# Reading an antibody interface on an Afipia felis lipoyl-binding domain

The starting design is an antibody Fv directed at a lipoyl-binding domain-containing protein from Afipia felis.

Target: MTDLIVQPDLWITRMLPEGIIEKWLVADGATVASDDPVVDLRIENQLRRLKSPSPGRLTIYARPNSIVEPGTVIGRVDAP

Starting design: VH: QVQLQQSDAELVKPGASVKISCKASGYNSLLQYLHWAKQKPEQGLEWIGYILPIVGETKYNEKFKGKATLTADKSSSTAYMQLNSLTSEDSAVYFCKRAPFGHWGQGTTLTVSS VL: DIQMTQSPASLSVSVGETVTITCRASENIDNWLAWYQQKQGKSPQLLVYAADKLADGVPSRFSGSGSGTQYSLKINSLQSEDFGSYYCQHESPTTFTFGGGTRLEIK

Predicted starting complex, target first:
Amino acid sequence: MTDLIVQPDLWITRMLPEGIIEKWLVADGATVASDDPVVDLRIENQLRRLKSPSPGRLTIYARPNSIVEPGTVIGRVDAP
Amino acid sequence: QVQLQQSDAELVKPGASVKISCKASGYNSLLQYLHWAKQKPEQGLEWIGYILPIVGETKYNEKFKGKATLTADKSSSTAYMQLNSLTSEDSAVYFCKRAPFGHWGQGTTLTVSS
Amino acid sequence: DIQMTQSPASLSVSVGETVTITCRASENIDNWLAWYQQKQGKSPQLLVYAADKLADGVPSRFSGSGSGTQYSLKINSLQSEDFGSYYCQHESPTTFTFGGGTRLEIK
């Protein structure tokens, strides 16, 4: 299994202001392939699209409009 | 802004157990890995283990398996570390810390004295 | 497990000097490295994250550098308030590996 973690390099400024989940591109429990786009984040007023880190079944932890910061575990992908 | 508040200092006898708390405030406290570390006077920081509260997943430094038990209460946003079979070697300051770049708890001083 | 080797273990210097502390990882850590300052009796305070990014509010006399397995913290024009202990950390959500620390004493 592999965590879907919000990485710090998504921020340009060192202030690391809070971001949010803009929307999920796949349903909770969906089967995904590695590098499938899965979620859009809004960070520093820029859209950041994250991809699945591995193939498997996605479990979503963070709902739309949830606050994100570096290290937030927003989901997990379990191998088939 | 998330803040971590640890329980008060403890003075205990050898052989006892202690449970140190770390209460998080703020959003998404369940979605961050929470680490615990030990620091003896004039020594470095030693990793004990982590917990991910949303699922209760833990991992321990091999040195602390059997010594430390990490748990979390999701409804109160409070994590706990229980230390068993205390000896003078367990006397230290214990910290909780969110990772990465997160805030540290203020530390809990444990004194094991006969 | 990744090992972090920090040097020197202690250093005695005068105000105004430039100090460099080094940290070597046992394998490539892709800039997942932080530097912390710890005053006696206090929790560690973040100075540098992601190897070379200065944390908000930290004076510009502090800087981090390095990549791969070798990293450094530099303090230019050391001030009296800079004494204390310094730690490098390989820091990711699941990783918590500190160097052995550097005690910085001001003459």

All structures and outcomes here are computed predictions, with no binding measurements behind them. Numbering runs sequentially along each chain rather than by an antibody scheme. Binder residues are labelled heavy or light.

Heavy L31 lies against target Y61, A62 and T72 and shares a backbone hydrogen bond with target V73. Heavy Y27 and N28 meet target I67, heavy Q32 hydrogen-bonds to target E69 and T72, and heavy Y33 to target D3 and R76. Salt bridges join heavy E57 to target R76 and heavy R98 to target E69. Heavy F101 rests on target P8, light Y49 on target L16, and light P93 on target I5.

Each mutant is built from and compared with the parent sequence, the best design so far.

## Mutant 1

Q: Is heavy N28K/Q32G/F101L predicted to gain or lose affinity?

A: It loses a great deal of predicted affinity, and no reliable pose emerges. Glycine cannot make heavy Q32's side-chain hydrogen bonds, while the other changes replace partners of target I67 and P8. Any of the three could be responsible.

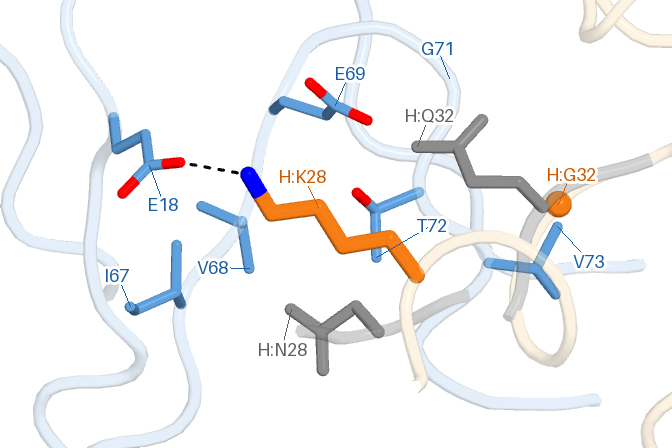
Heavy N28K/Q32G near target I67, E69 and T72, with old side chains gray, new ones orange and target residues blue. Throughout, dashed lines are the polar contacts of just the one model drawn; only those that persist from model to model count as bonds in the text.

## Mutant 2

Q: Could heavy V55S with light Y49F/P93L boost predicted binding?

A: Yes, predicted binding improves, and this becomes the parent sequence. Light F49 contacts target R14 as well as L16, and light L93 reaches target P8 and G71 instead of I5. Heavy S55 only grazes the target, and heavy E57 loses its salt bridge. Broader light-chain packing may outweigh those losses, though no change is tested alone.

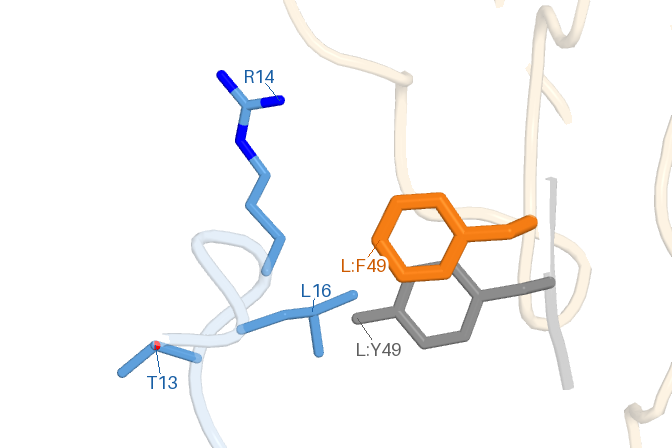
Light Y49F beside target T13, R14 and L16.

## Mutant 3

Q: Does heavy Y27V/E57L/F101A weaken or strengthen modelled binding?

A: It weakens modelled binding sharply, leaving the binder's placement uncertain. Two rings disappear: heavy Y27 from target I67, and heavy F101 from target P8, L16 and P70. Lost packing is plausible, but the effect of heavy E57L cannot be separated.

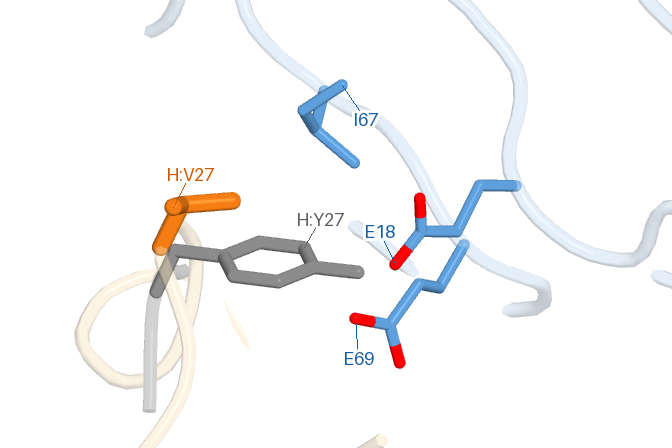
Heavy Y27V near target E18, I67 and E69.

## Mutant 4

Q: Does heavy Y27N sacrifice predicted binding strength?

A: Yes, the predicted loss is large. Asparagine still touches target I67, but heavy F101 loses target L16 and P70, and light F49 also leaves target L16. The tyrosine may help position the binder for those other contacts.

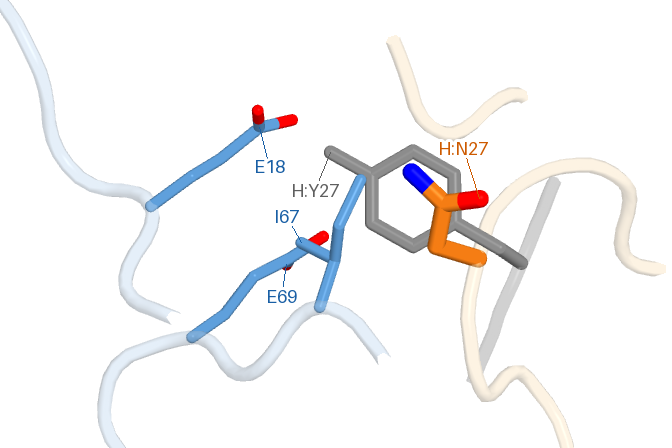
Heavy Y27N near target E18, I67 and E69.

## Mutant 5

Q: Is heavy R98S/P100V an upgrade?

A: No, it is a predicted downgrade. Short, neutral serine gives up the salt bridge to target E69, and valine only skims target P70, where proline sits snugly. Heavy F101 also loses target P8. Either change could account for the drop.

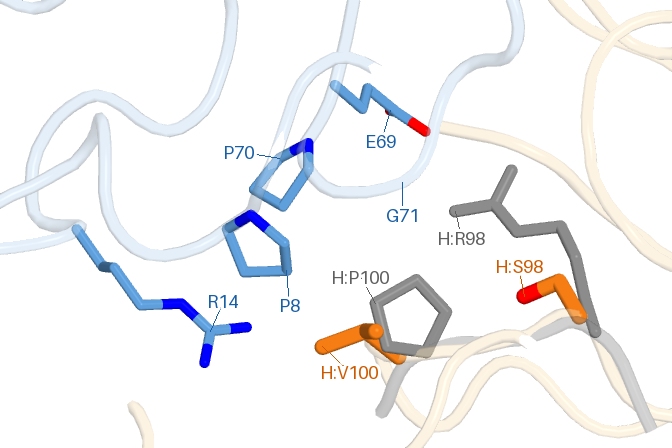
Heavy R98S/P100V near target E69, P70 and G71.

## Mutant 6

Q: Does light F49M gain or lose computed affinity?

A: It loses computed affinity. The phenyl ring lies against target R14 and L16, whereas methionine merely brushes the arginine. Heavy F101 loses target L16 and P70 too. A flat, rigid ring seems to support this patch better than a flexible chain.

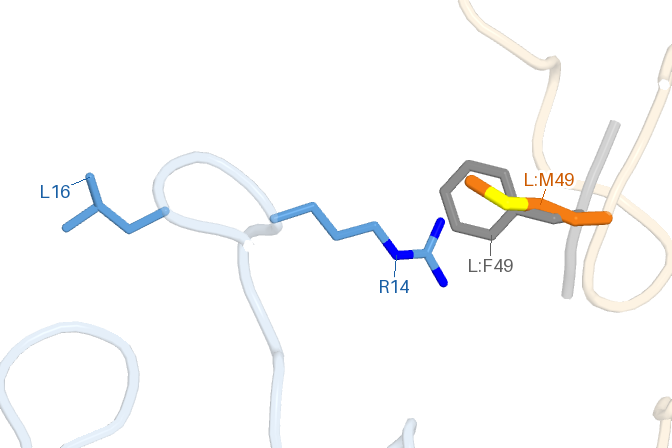
Light F49M beside target R14 and L16.

## Mutant 7

Q: Could heavy I54Q/P100G with light D56A boost expected binding?

A: No, expected binding falls steeply. Heavy Q54 keeps target Y61, but heavy G100 leaves target P70, and light A56 drops a faint contact with target R14. Heavy Y27 and N28 also leave target I67. Trading proline for glycine may loosen CDR-H3, though that change is not isolated.

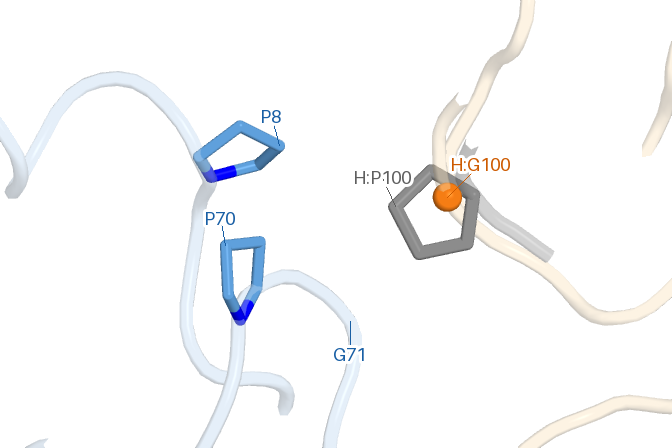
Heavy P100G near target P8, P70 and G71.

## Mutant 8

Q: Does heavy Y33F/F101Y weaken or strengthen predicted binding?

A: It strengthens predicted binding, and both changes join the parent sequence. Heavy F33 gives up the hydrogen bond to target D3 but stays on target I5 and V73, so that bond appears dispensable. Heavy Y101 keeps target P8, L16 and P70. These contacts do not explain the gain.

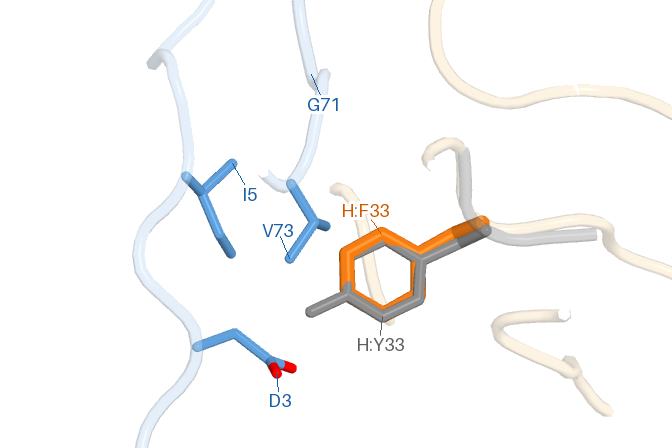
Heavy Y33F near target D3, I5 and V73.

## Mutant 9

Q: Does heavy L31S/S55Y/E57R sacrifice modelled binding strength?

A: Yes, modelled strength drops greatly, with no dependable pose. Arginine removes a negative charge near target D3, which looks helpful. However, serine shortens the side chain that meets target Y61 and T72, and tyrosine adds bulk near target Y61 and R76. Their individual effects are unknown.

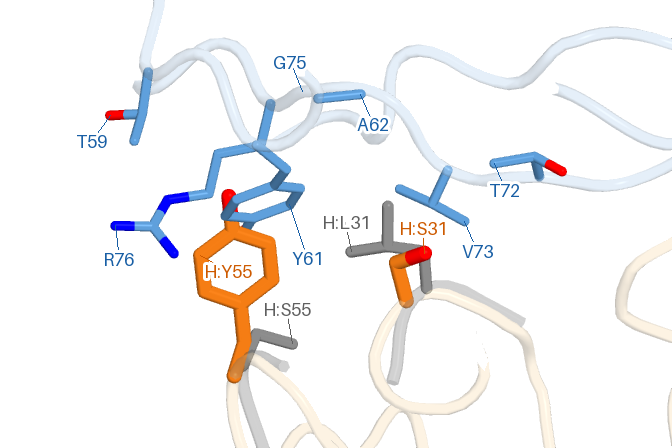
Heavy L31S/S55Y, laid onto the parent sequence's pose, near target Y61, T72 and R76.

## Mutant 10

Q: Is heavy G102P an upgrade?

A: No, it is a large predicted downgrade. Neither residue holds a lasting target contact, yet the pose shifts: heavy Y27 and N28 leave target I67, and light F49 leaves target L16. Proline probably forbids a CDR-H3 backbone shape that glycine allows.

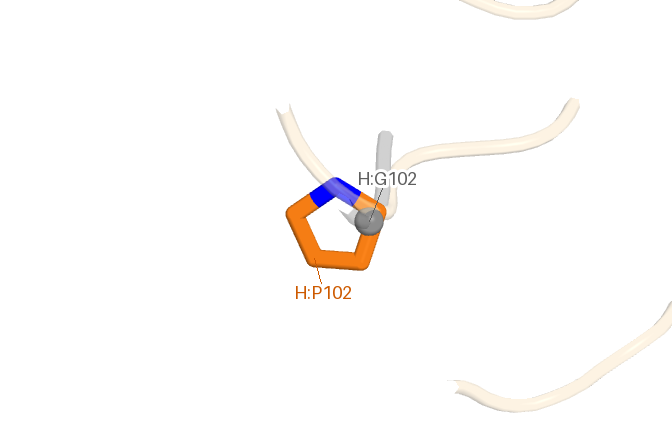
Heavy G102P, with no target residue close enough to draw.

## Mutant 11

Q: Is heavy Y27F/L31I expected to gain or lose affinity?

A: It is expected to lose heavily. Heavy F27 still meets target I67, and heavy I31 keeps target Y61, T72 and the backbone bond to V73. The contacts offer no explanation, and either conservative-looking change could be costly.

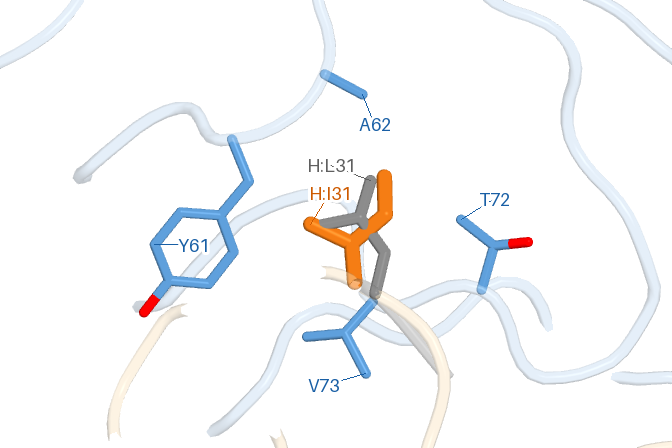
Heavy L31I near target Y61, T72 and V73.

## Mutant 12

Q: Could heavy N28D/I54L with light F49P boost computed binding?

A: No, computed binding is far weaker, and the pose is unresolved. Proline removes the ring from target R14 and L16 and may distort the framework. The heavy changes, which alter partners of target I67 and Y61, may also contribute.

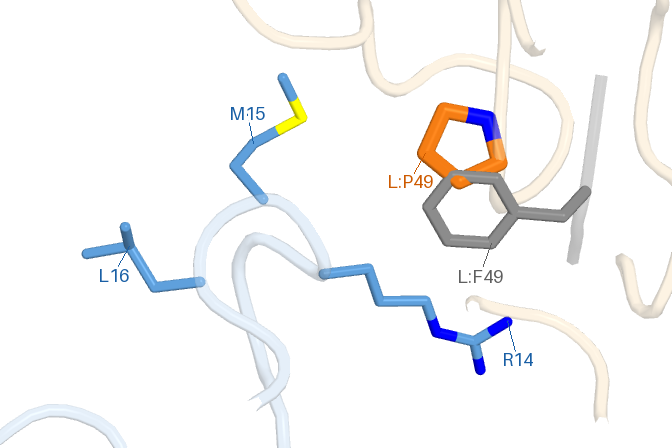
Light F49P beside target R14, M15 and L16.

## Mutant 13

Q: Does heavy L31K weaken or strengthen predicted binding?

A: It weakens predicted binding severely, and no trustworthy pose remains. Leucine fits against target Y61 and T72 while its backbone bonds to target V73. Lysine would probably bury a charge in this close-packed spot.

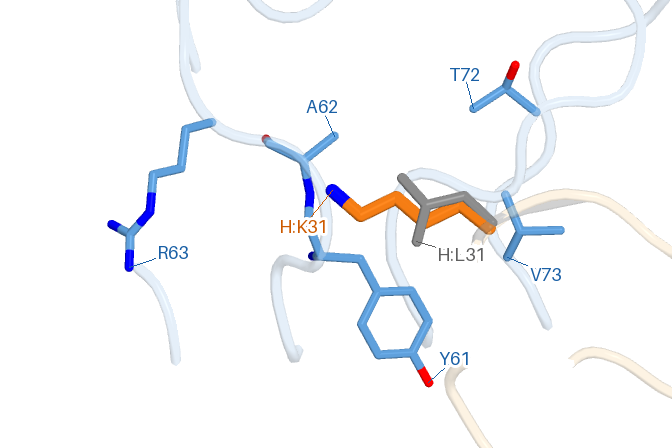
Heavy L31K, laid onto the parent sequence's pose, near target Y61, T72 and V73.

## Mutant 14

Q: Does heavy Q32H sacrifice expected binding strength?

A: No, expected strength improves, and the change enters the parent sequence. Histidine keeps the packing and a hydrogen bond with target T72, without glutamine's bonds to the backbone of target P70 and T72. Heavy Y27 and N28 also leave target I67. The stiffer side chain may cost less to hold in place, but the contacts alone do not explain the gain.

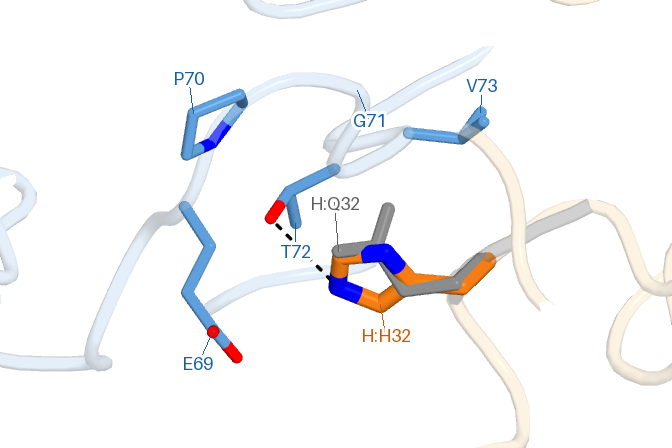
Heavy Q32H near target P70, G71 and T72.

## Mutant 15

Q: Is heavy F33I an upgrade?

A: No, it is a computed downgrade. Phenylalanine spans target I5 and V73, while isoleucine hardly reaches the first and misses the second. This position seems to need a ring's reach as well as hydrophobicity.

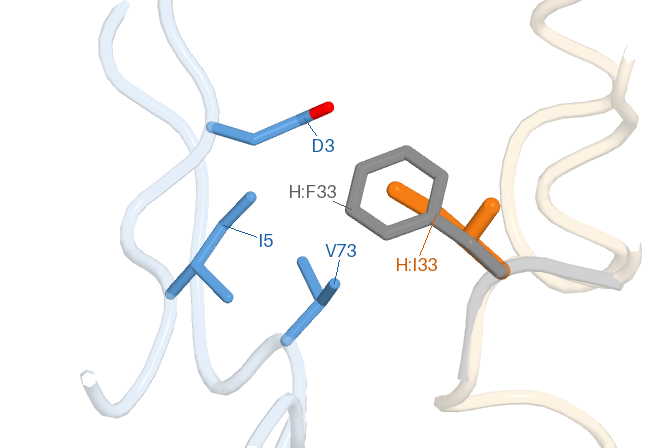
Heavy F33I near target D3, I5 and V73.

## Mutant 16

Q: Does heavy E57F with light F49Y/L93Y gain or lose modelled affinity?

A: It loses modelled affinity by a wide margin. Heavy F57 stays on target M1. Light Y49 hydrogen-bonds to the backbone of target R14 but leaves L16, and light Y93 bonds to target Q7 but leaves P8. Heavy Y101 loses target P70, and light L54 its backbone bond to target R14. The new bonds apparently fail to repay these losses.

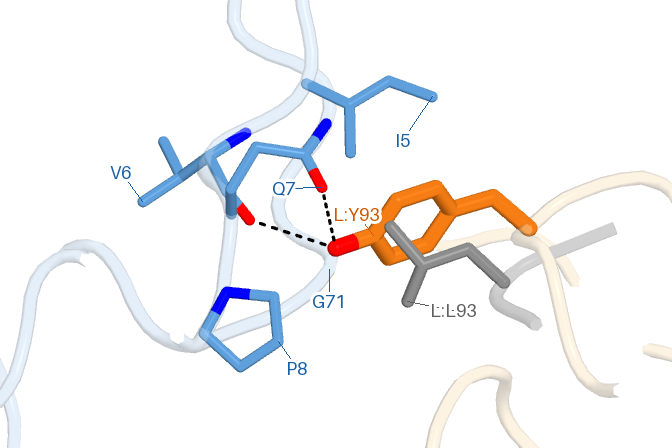
Light L93Y near target I5, Q7, P8 and G71.

## Mutant 17

Q: Could light F49Y/L93M boost predicted binding?

A: No, predicted binding declines. Light M93 keeps leucine's partners, target I5, P8 and G71. Light Y49 again bonds to the backbone of target R14, while light L54 loses its bond to that residue and heavy Y101 leaves target L16 and P70. The recurring pattern casts suspicion on the added hydroxyl without isolating it.

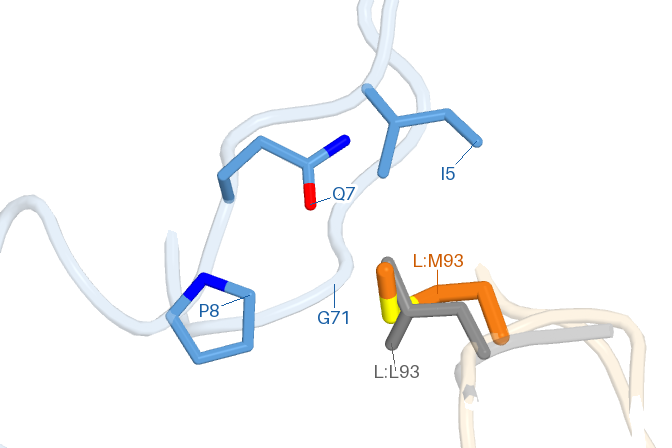
Light L93M near target I5, P8 and G71.

## What this target wants

The best design carries heavy Q32H/Y33F/V55S/F101Y and light Y49F/P93L, from mutants 2, 8 and 14. It is predicted to bind far better than the start, with a confidently modelled interface.

Final design: VH: QVQLQQSDAELVKPGASVKISCKASGYNSLLHFLHWAKQKPEQGLEWIGYILPISGETKYNEKFKGKATLTADKSSSTAYMQLNSLTSEDSAVYFCKRAPYGHWGQGTTLTVSS VL: DIQMTQSPASLSVSVGETVTITCRASENIDNWLAWYQQKQGKSPQLLVFAADKLADGVPSRFSGSGSGTQYSLKINSLQSEDFGSYYCQHESLTTFTFGGGTRLEIK

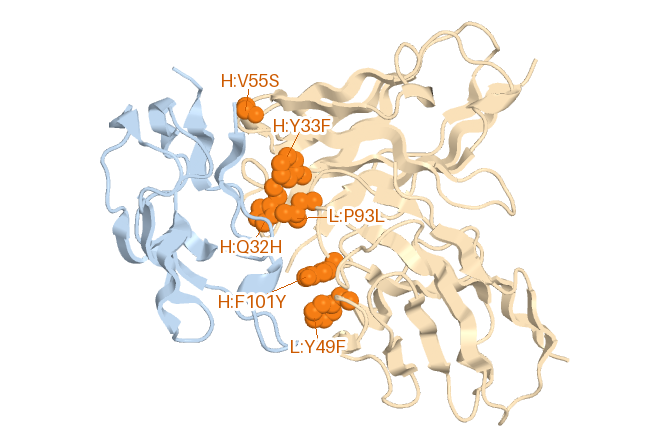
The final complex, with the target pale blue, the binder pale orange and side chains that differ from the start as orange spheres.

The predictions favor broad, mostly nonpolar packing: leucine at heavy 31 against target Y61 and T72, phenylalanine at heavy 33 across target I5 and V73, and phenylalanine at light 49 on target R14 and L16. Single changes support each of these. Combined changes suggest an aromatic at heavy 101 over target P8, L16 and P70, proline at heavy 100 on target P70, and leucine at light 93 by target I5, P8 and G71. The favored polar anchors are heavy H32 on target T72 and, less certainly, heavy R98 on target E69.

The predictions also favor keeping heavy Y27 and G102, although neither holds a steady contact in the final interface. They argue against lysine at heavy 31, proline at heavy 102, replacing interface rings with non-aromatic side chains, and giving up packing for extra hydrogen bonds.